# Tuning a nanobody against mycothiol acetyltransferase

The target is mycothiol acetyltransferase from Planctomycetes bacterium Pla163.

Target sequence: MIRRLVPSDAEAFATLRSASLADVPDAFAASPATDRFTNTDAVRELLDPAAPAPVLGAFRGDELVGAAGLFVPHHAKMEHKAVVWGTYVMPAARGSGLGEALMRALVDAARAMPGIDWVALDVSVTAAAAHRLYERIGFSSWGLEPDGLRVAGRSIDVHHMGLRL

Starting nanobody, numbered sequentially rather than by an antibody scheme: QVQLQESGGGLVQAGGSLRLSCAASGTFSSIYAMGWYRQAPGKERELVAGITSYGKTNYADSVKGRFTISRDNAKNTVYLQMNSLKPEDTAVYYCAVSLMPLTSLAGFEDYWGQGTQVTVSS

This is the structural model for those sequences.
Amino acid sequence: MIRRLVPSDAEAFATLRSASLADVPDAFAASPATDRFTNTDAVRELLDPAAPAPVLGAFRGDELVGAAGLFVPHHAKMEHKAVVWGTYVMPAARGSGLGEALMRALVDAARAMPGIDWVALDVSVTAAAAHRLYERIGFSSWGLEPDGLRVAGRSIDVHHMGLRL
Amino acid sequence: QVQLQESGGGLVQAGGSLRLSCAASGTFSSIYAMGWYRQAPGKERELVAGITSYGKTNYADSVKGRFTISRDNAKNTVYLQMNSLKPEDTAVYYCAVSLMPLTSLAGFEDYWGQGTQVTVSS
Repeated sequence: MIRRLVPSDAEAFATLRSASLADVPDAFAASPATDRFTNTDAVRELLDPAAPAPVLGAFRGDELVGAAGLFVPHHAKMEHKAVVWGTYVMPAARGSGLGEALMRALVDAARAMPGIDWVALDVSVTAAAAHRLYERIGFSSWGLEPDGLRVAGRSIDVHHMGLRL
Repeated sequence: QVQLQESGGGLVQAGGSLRLSCAASGTFSSIYAMGWYRQAPGKERELVAGITSYGKTNYADSVKGRFTISRDNAKNTVYLQMNSLKPEDTAVYYCAVSLMPLTSLAGFEDYWGQGTQVTVSS
């Protein structure tokens, strides 16, 4: 089941976020030591119904097993964009179609946001399965950024992808 | 490279007022949230007040009605107006800023000021 997360989901999301940063450090620029959303109180604020952009969760029964969010850049010239962030599905839930269902729901959520007509994301080259998934959903790569991340001294290139709504 | 410049702390008599300010500068995309935390000797750091880019505010129960948080988006500056100060408000006050990521791979990272001492005497 895919649904928008609410403040009562904050502990589950913080746990999932911490697991994602430990599991795939090459897929995120964020680090556990500095990431805001491994803190439950910060997550309650993030999941406030009044927030302009949602975080969606993928559930097996009552268990949160995946999440992905949107944010809208605050710059006036960029208000037409929604940016995907924090996409993760736990290993035990991978290969079940939940990742695709989650991302299709996130794109649908972007379509419902007033004034949004472009969805953007970045994906590190080490996340090849995610890249293929985004292509299946309709995202197109428009650039490959060399040296997009430095993780433990290693250079990781980053795909820039977009989807016109 | 984010720099936070805190100001406004000091010594004040009980019942008095202080206004803290914190300006964020450097290279960053945009600010998601700003706020103030405090830490008294021997105690854990606690939230005092926060404000999001959408204007949502929150306050610790101990300061509601006495403290007001506000922000000037054009200056990337947050203010904490502290009225009716009590000796138990004595603490080091830390500015905290949460930035939006520069890429979709980054998190919303928090940055902290070095702290400013507020001392409220009886």

Every structure here, and every verdict on whether a change helps, harms or maintains binding, is computed rather than measured.

## 1. Serine 98 to tyrosine

Ser98, in the nanobody's CDR3 loop, rests against the target's Arg36. With tyrosine there, the variant ranks worse than the starting sequence, which remains the working design. No reliable binding mode emerges, perhaps because the ring is too large for the space beside Arg36.

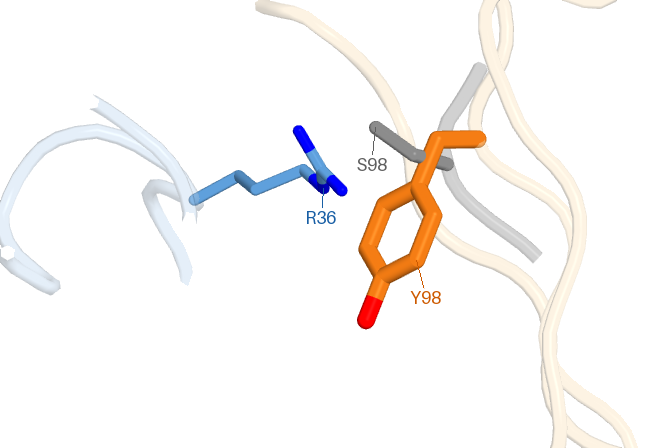
Serine 98 to tyrosine beside target Arg36, with the old side chain gray, the new one orange and the target's residues blue. Here and below, any dashes link polar atoms that lie close in one sampled model; the text follows the consensus of the predictions, so the two can differ.

## 2. Isoleucine 31 to proline, serine 98 to proline, proline 101 to arginine

In CDR1, the backbone of Ile31 hydrogen-bonds to target His74. Ser98 meets target Arg36, while Pro101 in CDR3 has no consistent partner. This combination underperforms in silico, and its placement is uncertain. Adding and removing prolines may reshape the loops, though no single substitution can be blamed.

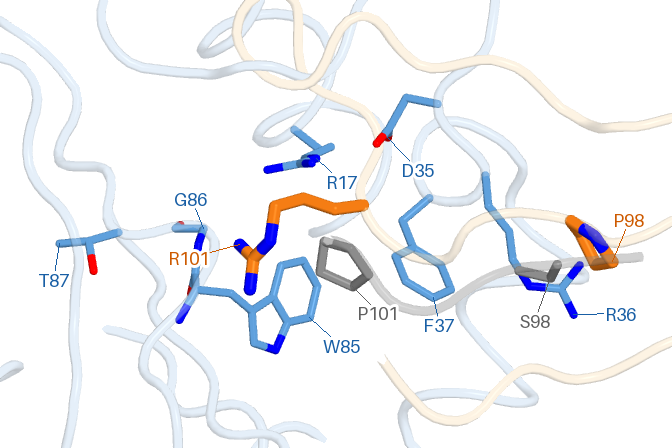
Serine 98 to proline and proline 101 to arginine, overlaid on the earlier pose near target Arg36, Phe37 and Trp85.

## 3. Leucine 105 to phenylalanine

Leu105 in CDR3 nestles among the target's Phe28, Asp122, Leu149 and Val158, and shares a backbone hydrogen bond with target Ala29. Phenylalanine ranks worse. The complex cannot be modelled confidently, which suggests that being hydrophobic is not enough in this pocket.

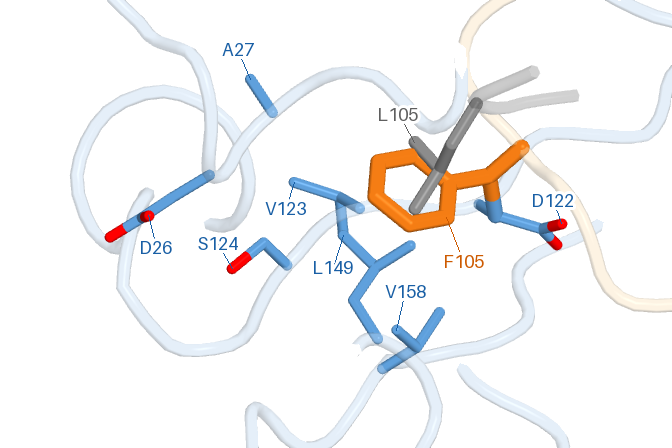
Leucine 105 to phenylalanine among target Asp122, Leu149 and Val158.

## 4. Leucine 105 to tyrosine

The same leucine, in its largely nonpolar pocket, now becomes a ring bearing a hydroxyl. The variant underperforms in silico, again without a dependable pose. Both results point to a site that fits leucine's compact branch better than a broad, rigid ring.

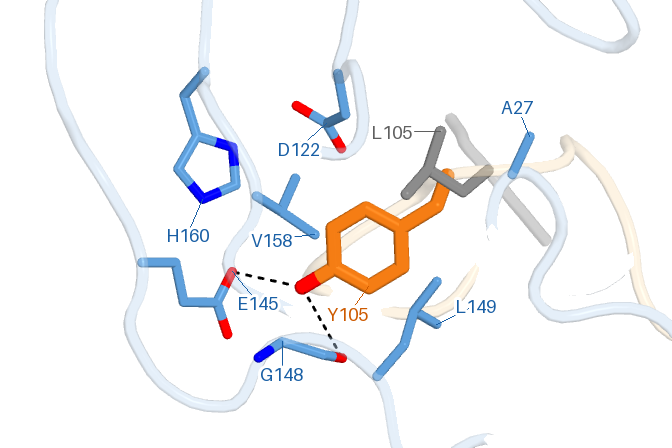
Leucine 105 to tyrosine near target Asp122, Leu149, Val158 and His160.

## 5. Asparagine 58 to lysine, alanine 106 to glycine

Asn58 in CDR2 makes no lasting contact, and Ala106 in CDR3 grazes target Ala29 and Ala30. The pair ranks better and becomes the working design.

Lys58 forms a salt bridge with target Glu45, while Gly106 lightly brushes target Arg17 and the same alanines. Elsewhere, the nanobody's Ser30 gains a hydrogen bond to the backbone of target His74, and its Lys56 loses packing against target Asp48. The new charge pair is a plausible explanation, but glycine's flexibility could also contribute.

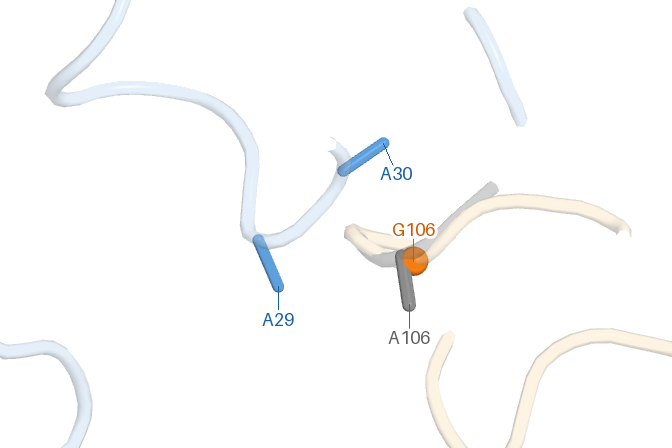
Alanine 106 to glycine beside target Ala29 and Ala30.

## 6. Serine 30 to tyrosine

Ser30 in CDR1 lies against target His74 and hydrogen-bonds to its backbone. Tyrosine ranks worse. The ring reaches target Phe71 and His74, but the nanobody's Ser53 and Met100 lose contact with His74, and its Pro101 with Phe71. The added bulk seems to displace its neighbours.

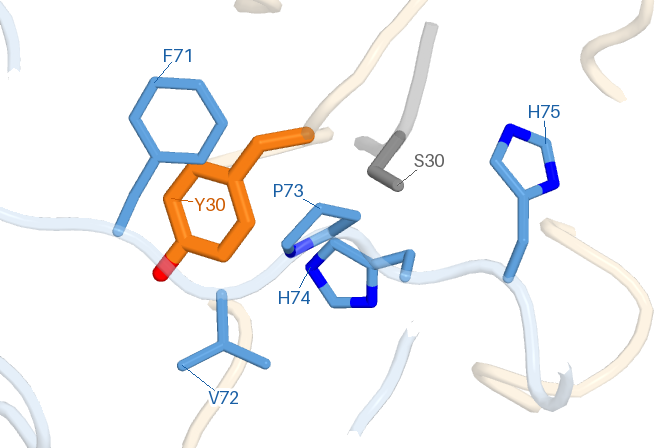
Serine 30 to tyrosine along the target stretch from Phe71 to His75.

## 7. Glycine 107 to valine, aspartate 110 to serine

In CDR3, Gly107 skims target Arg17, Ala30 and Asp35, and Asp110 forms a salt bridge with target Arg36. Replacing both makes the design rank far worse, with no trustworthy pose. Serine cannot supply the charge, and valine, branched right beside the backbone, may strain the loop.

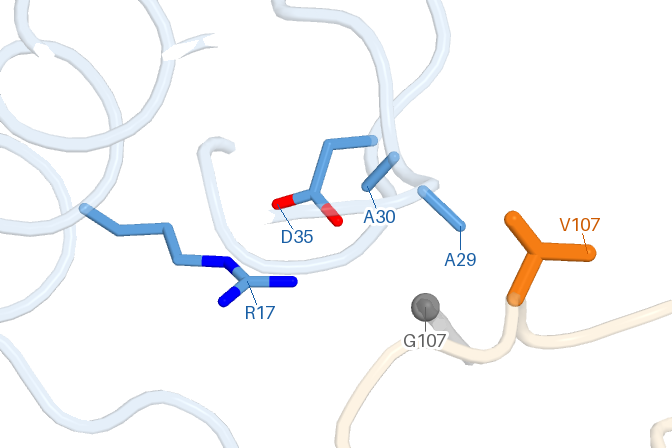
Glycine 107 to valine near target Arg17, Ala30 and Asp35.

## 8. Tyrosine 54 to phenylalanine, serine 98 to tyrosine

Tyr54 in CDR2 covers target Ala50, Ala51 and Pro52, while Ser98 adjoins target Arg36. The variant underperforms in silico and settles into no clear position. Tyr98 did this alone, so the result says little about the hydroxyl at position 54.

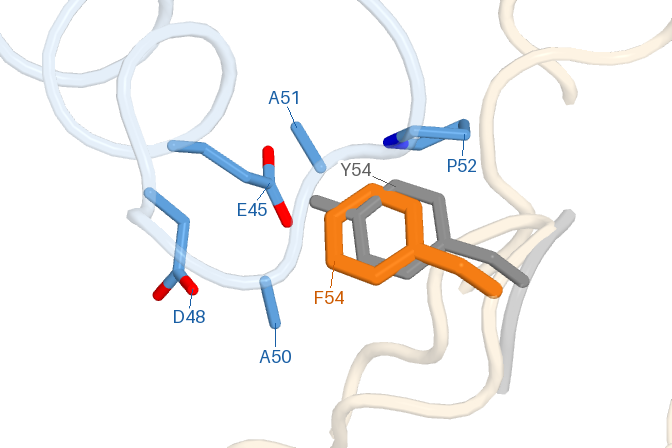
Tyrosine 54 to phenylalanine beside target Ala50, Ala51 and Pro52.

## 9. Serine 29 to tyrosine, methionine 100 to leucine, threonine 103 to serine

Ser29 in CDR1 only just reaches target His75. In CDR3, Met100 leans on target Phe71 and His74, and Thr103 grazes target Asp122. Together the substitutions rank far worse. The predicted complex is too uncertain for its contacts to explain why.

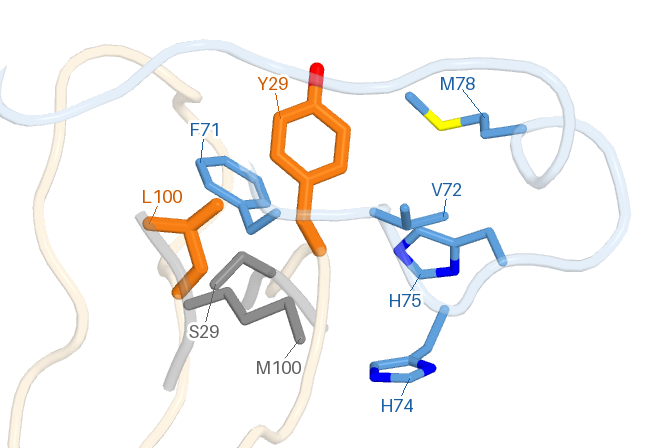
Serine 29 to tyrosine and methionine 100 to leucine, overlaid on the earlier pose near target Phe71, His74 and His75.

## 10. Tyrosine 54 to glycine, glycine 107 to isoleucine

Tyr54 lies across the target loop from Ala50 to Pro52, and Gly107 passes close to target Arg17, Ala30 and Asp35. This variant underperforms badly in silico and cannot be placed reliably. Losing the ring probably removes useful packing, while isoleucine puts another beta-branched side chain at 107. Either could be responsible.

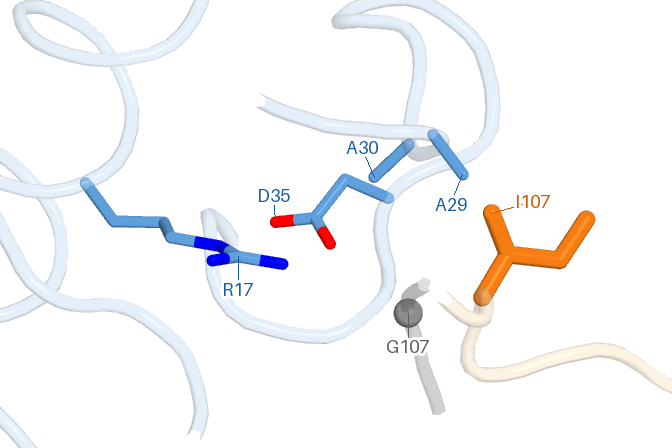
Glycine 107 to isoleucine near target Arg17, Ala30 and Asp35.

## 11. Threonine 52 to leucine, serine 98 to valine, methionine 100 to leucine

Thr52 in CDR2 contacts target Glu45, Ser98 meets target Arg36, and Met100 touches target Phe71 and His74. The trio outperforms the working design in silico and is carried forward.

Each new residue keeps its predecessor's partners. The nanobody's Lys56 regains packing against target Asp48, while its Phe108 loses target Phe71. Modest aliphatic side chains may fill these sites more snugly, though their contributions cannot be separated. Leu100, also present in variant 9, is evidently acceptable in this setting.

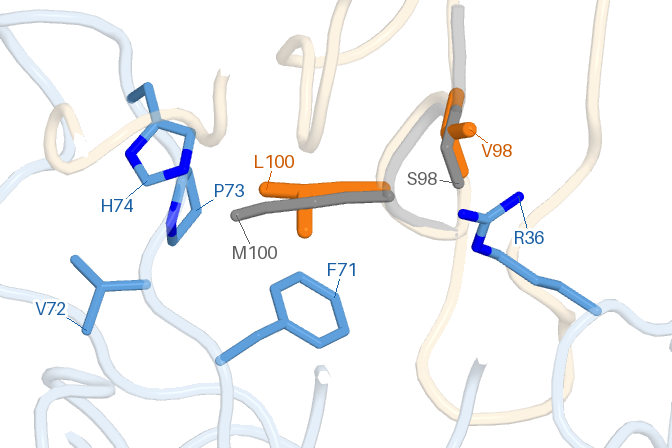
Methionine 100 to leucine and serine 98 to valine, with target Arg36, Phe71 and His74.

## 12. Glycine 106 to proline, glycine 107 to threonine, aspartate 110 to tyrosine

Both glycines sit lightly against the target around Arg17 and Ala30, and Asp110 pairs with target Arg36. The result ranks far worse, with no convincing binding mode. As in variant 7, a more constrained loop and the missing negative charge are likely causes.

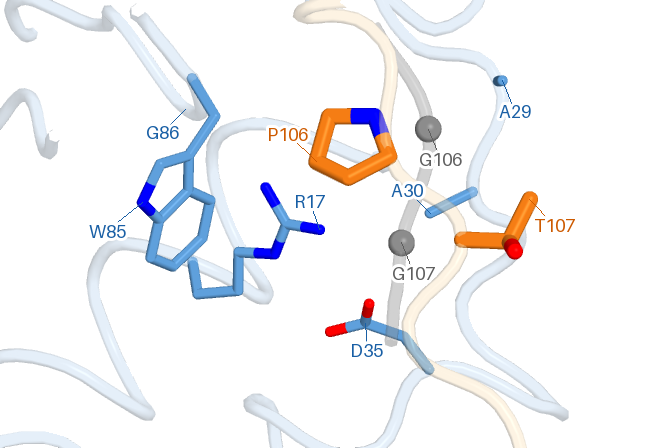
Glycine 106 to proline and glycine 107 to threonine near target Arg17, Ala30, Asp35 and Trp85.

## 13. Serine 30 to threonine, proline 101 to valine

Ser30 now contacts target Pro73 and hydrogen-bonds with His74 and His75, while Pro101 rests on target Phe71. The variant ranks worse. Thr30 shifts to Phe71, Val101 has no steady partner, and the nanobody's Leu100 loses His74. An extra methyl at 30, or the loss of proline's rigidity, may upset the fit around this target loop.

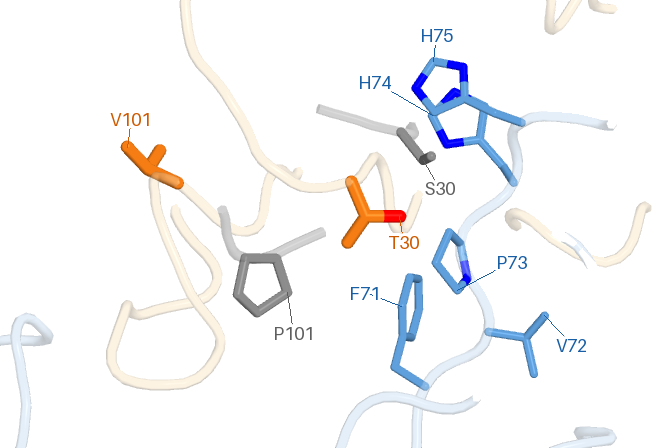
Serine 30 to threonine and proline 101 to valine along target Phe71 to His75.

## 14. Phenylalanine 108 to isoleucine

Phe108 in CDR3 sits against target Arg36, Phe37 and Trp85, with a backbone hydrogen bond to Arg36. Isoleucine underperforms by a wide margin in silico.

Ile108 keeps those partners and even adds target Phe71 and a backbone hydrogen bond to Asp35, so its own contacts do not explain the drop. Elsewhere, Leu100 loses target His74 and Leu105 loses target Phe28. A flat ring may suit the aromatic neighbours better and help seat the rest of CDR3.

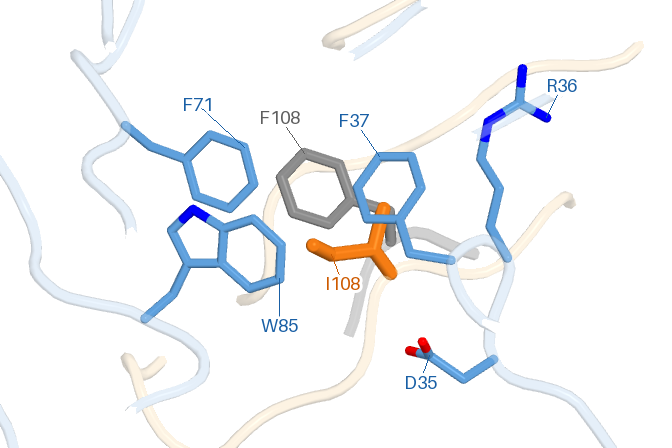
Phenylalanine 108 to isoleucine among target Arg36, Phe37, Phe71 and Trp85.

## 15. Glycine 107 to glutamate, phenylalanine 108 to tyrosine

Gly107 brushes target Arg17, Ala30 and Asp35, next to Phe108's seat on target Arg36, Phe37 and Trp85. This pair ranks about level with the working design and is not adopted.

Tyr108 preserves the ring's packing but loses the backbone bond to Arg36. Glu107 hydrogen-bonds to target Thr34 and the backbone of Asp35, although it brings a like charge close to that aspartate. Gains and costs may cancel. Position 107 can apparently hold a side chain, so any earlier trouble there may reflect beta-branching more than size.

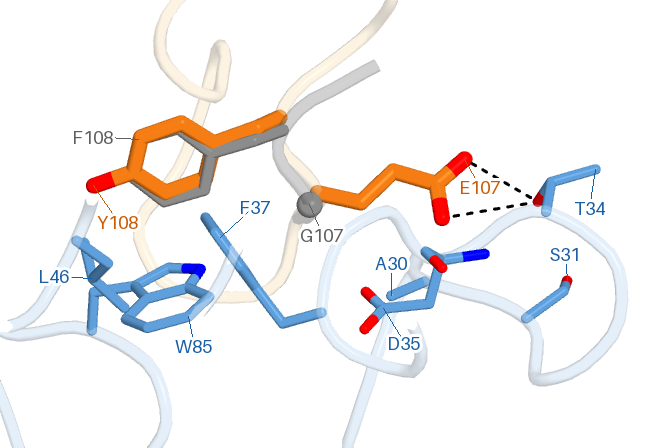
Phenylalanine 108 to tyrosine and glycine 107 to glutamate, with target Thr34, Asp35, Phe37 and Trp85.

## 16. Serine 29 to tyrosine

Ser29 has only a glancing contact with target His75. Tested alone, tyrosine here ranks worse. It reaches target Phe71, Pro73 and Met78, and its backbone bonds to His75, while the nanobody's Phe108 loses packing against target Arg36. The local gains may come at the expense of CDR3's fit, but the contacts do not settle it.

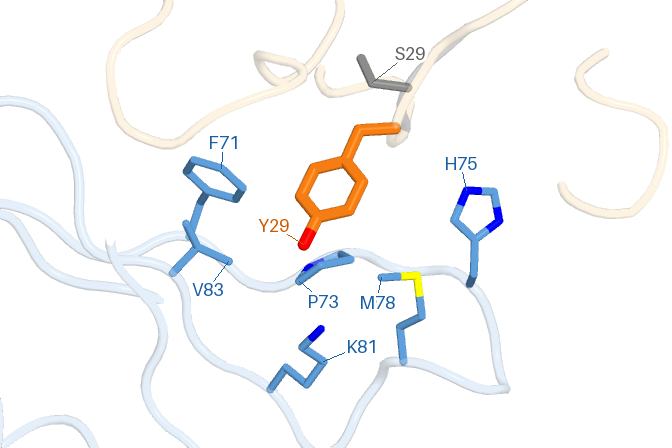
Serine 29 to tyrosine near target Phe71, Pro73, His75 and Met78.

## 17. Isoleucine 31 to glutamine, proline 101 to valine

Ile31 lightly touches target His74, and Pro101 lies against target Phe71. In silico, the variant underperforms sharply. Gln31 presses against His74, but Val101 disengages, Leu100 loses target His74, and Ser104 loses its hydrogen bonds to target Asp122. The echo of variant 13 suggests that Pro101 organizes CDR3, although it is never changed alone.

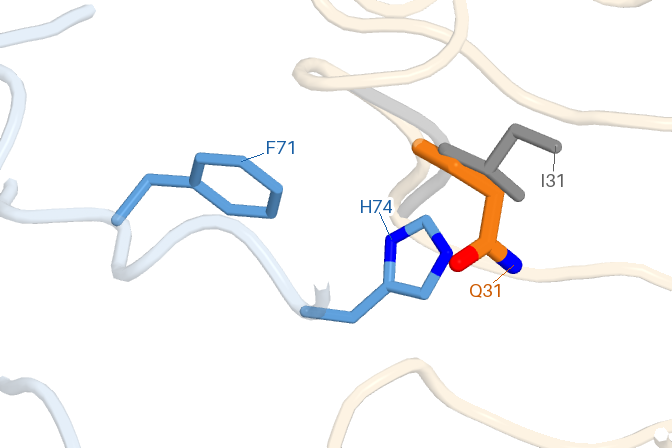
Isoleucine 31 to glutamine beside target Phe71 and His74, with the old nanobody overlaid on the new pose.

## 18. Serine 30 to glycine

Ser30 touches target Pro73 and forms hydrogen bonds with His75 and the backbone of His74. Without its side chain, the variant ranks better and becomes the working design.

Gly30 scarcely meets His74, but the backbones of the nanobody's Phe28 and Ser29 now bond to target His75 and His74, respectively. Its Glu109 gains packing against target Thr34, while its Phe108 loses packing against target Arg36. Glycine probably lets CDR1 lie more comfortably along the target, consistent with the poorer showing of variants carrying tyrosine or threonine here.

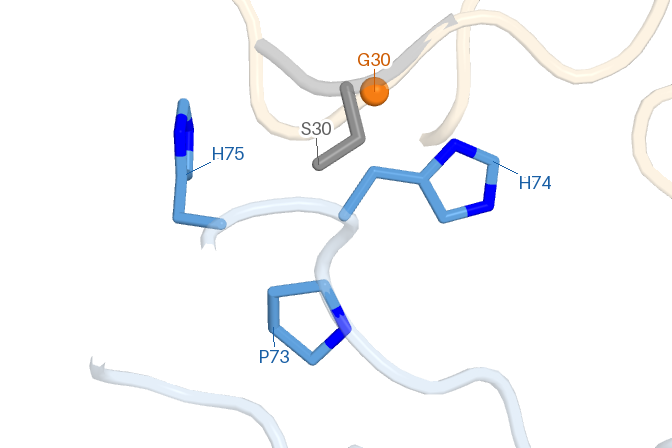
Serine 30 to glycine beside target Pro73, His74 and His75.

## The final design

Variant 18 is the best overall, ranking far better than the start with a confidently predicted interface. It carries Gly30, Leu52, Lys58, Val98, Leu100 and Gly106.

Final sequence: QVQLQESGGGLVQAGGSLRLSCAASGTFSGIYAMGWYRQAPGKERELVAGILSYGKTKYADSVKGRFTISRDNAKNTVYLQMNSLKPEDTAVYYCAVVLLPLTSLGGFEDYWGQGTQVTVSS

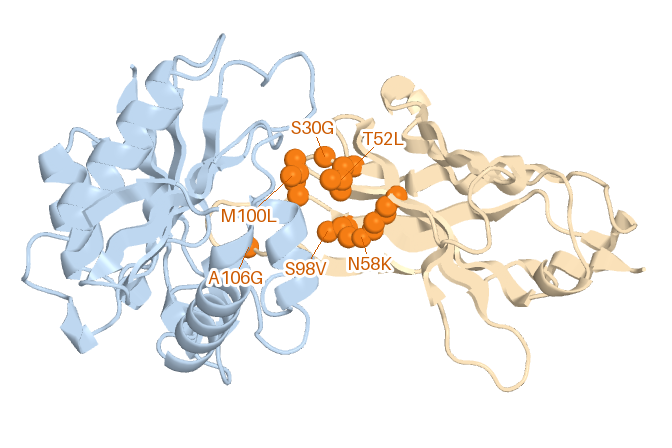
The final complex, with the target pale blue, the nanobody pale orange and side chains that differ from the start as orange spheres.

## What this target wants

In CDR3, the predictions favor leucine at 105 for the pocket by target Phe28 and Val158, and an aromatic ring at 108 against target Phe37 and Trp85. They also favor, on less direct evidence, modest aliphatic residues at 98 and 100, proline at 101, Ser104 bonded to target Asp122, and a negative charge at 110 facing target Arg36.

In CDR2, the best-ranked designs set Lys56 and Lys58 opposite target Asp48 and Glu45, with Leu52 alongside and Tyr54 over target Ala50 to Pro52. In CDR1, the predictions favor glycine at 30, with nearby backbone groups bonding to target His74 and His75.

They disfavor aromatic rings at 105, tyrosine at 29, 30 or 98, and isoleucine at 108. Beta-branched residues at 107 also look risky, though they appear only in combinations. A substitution that gains contacts locally can still rank worse, so judge it by the whole interface.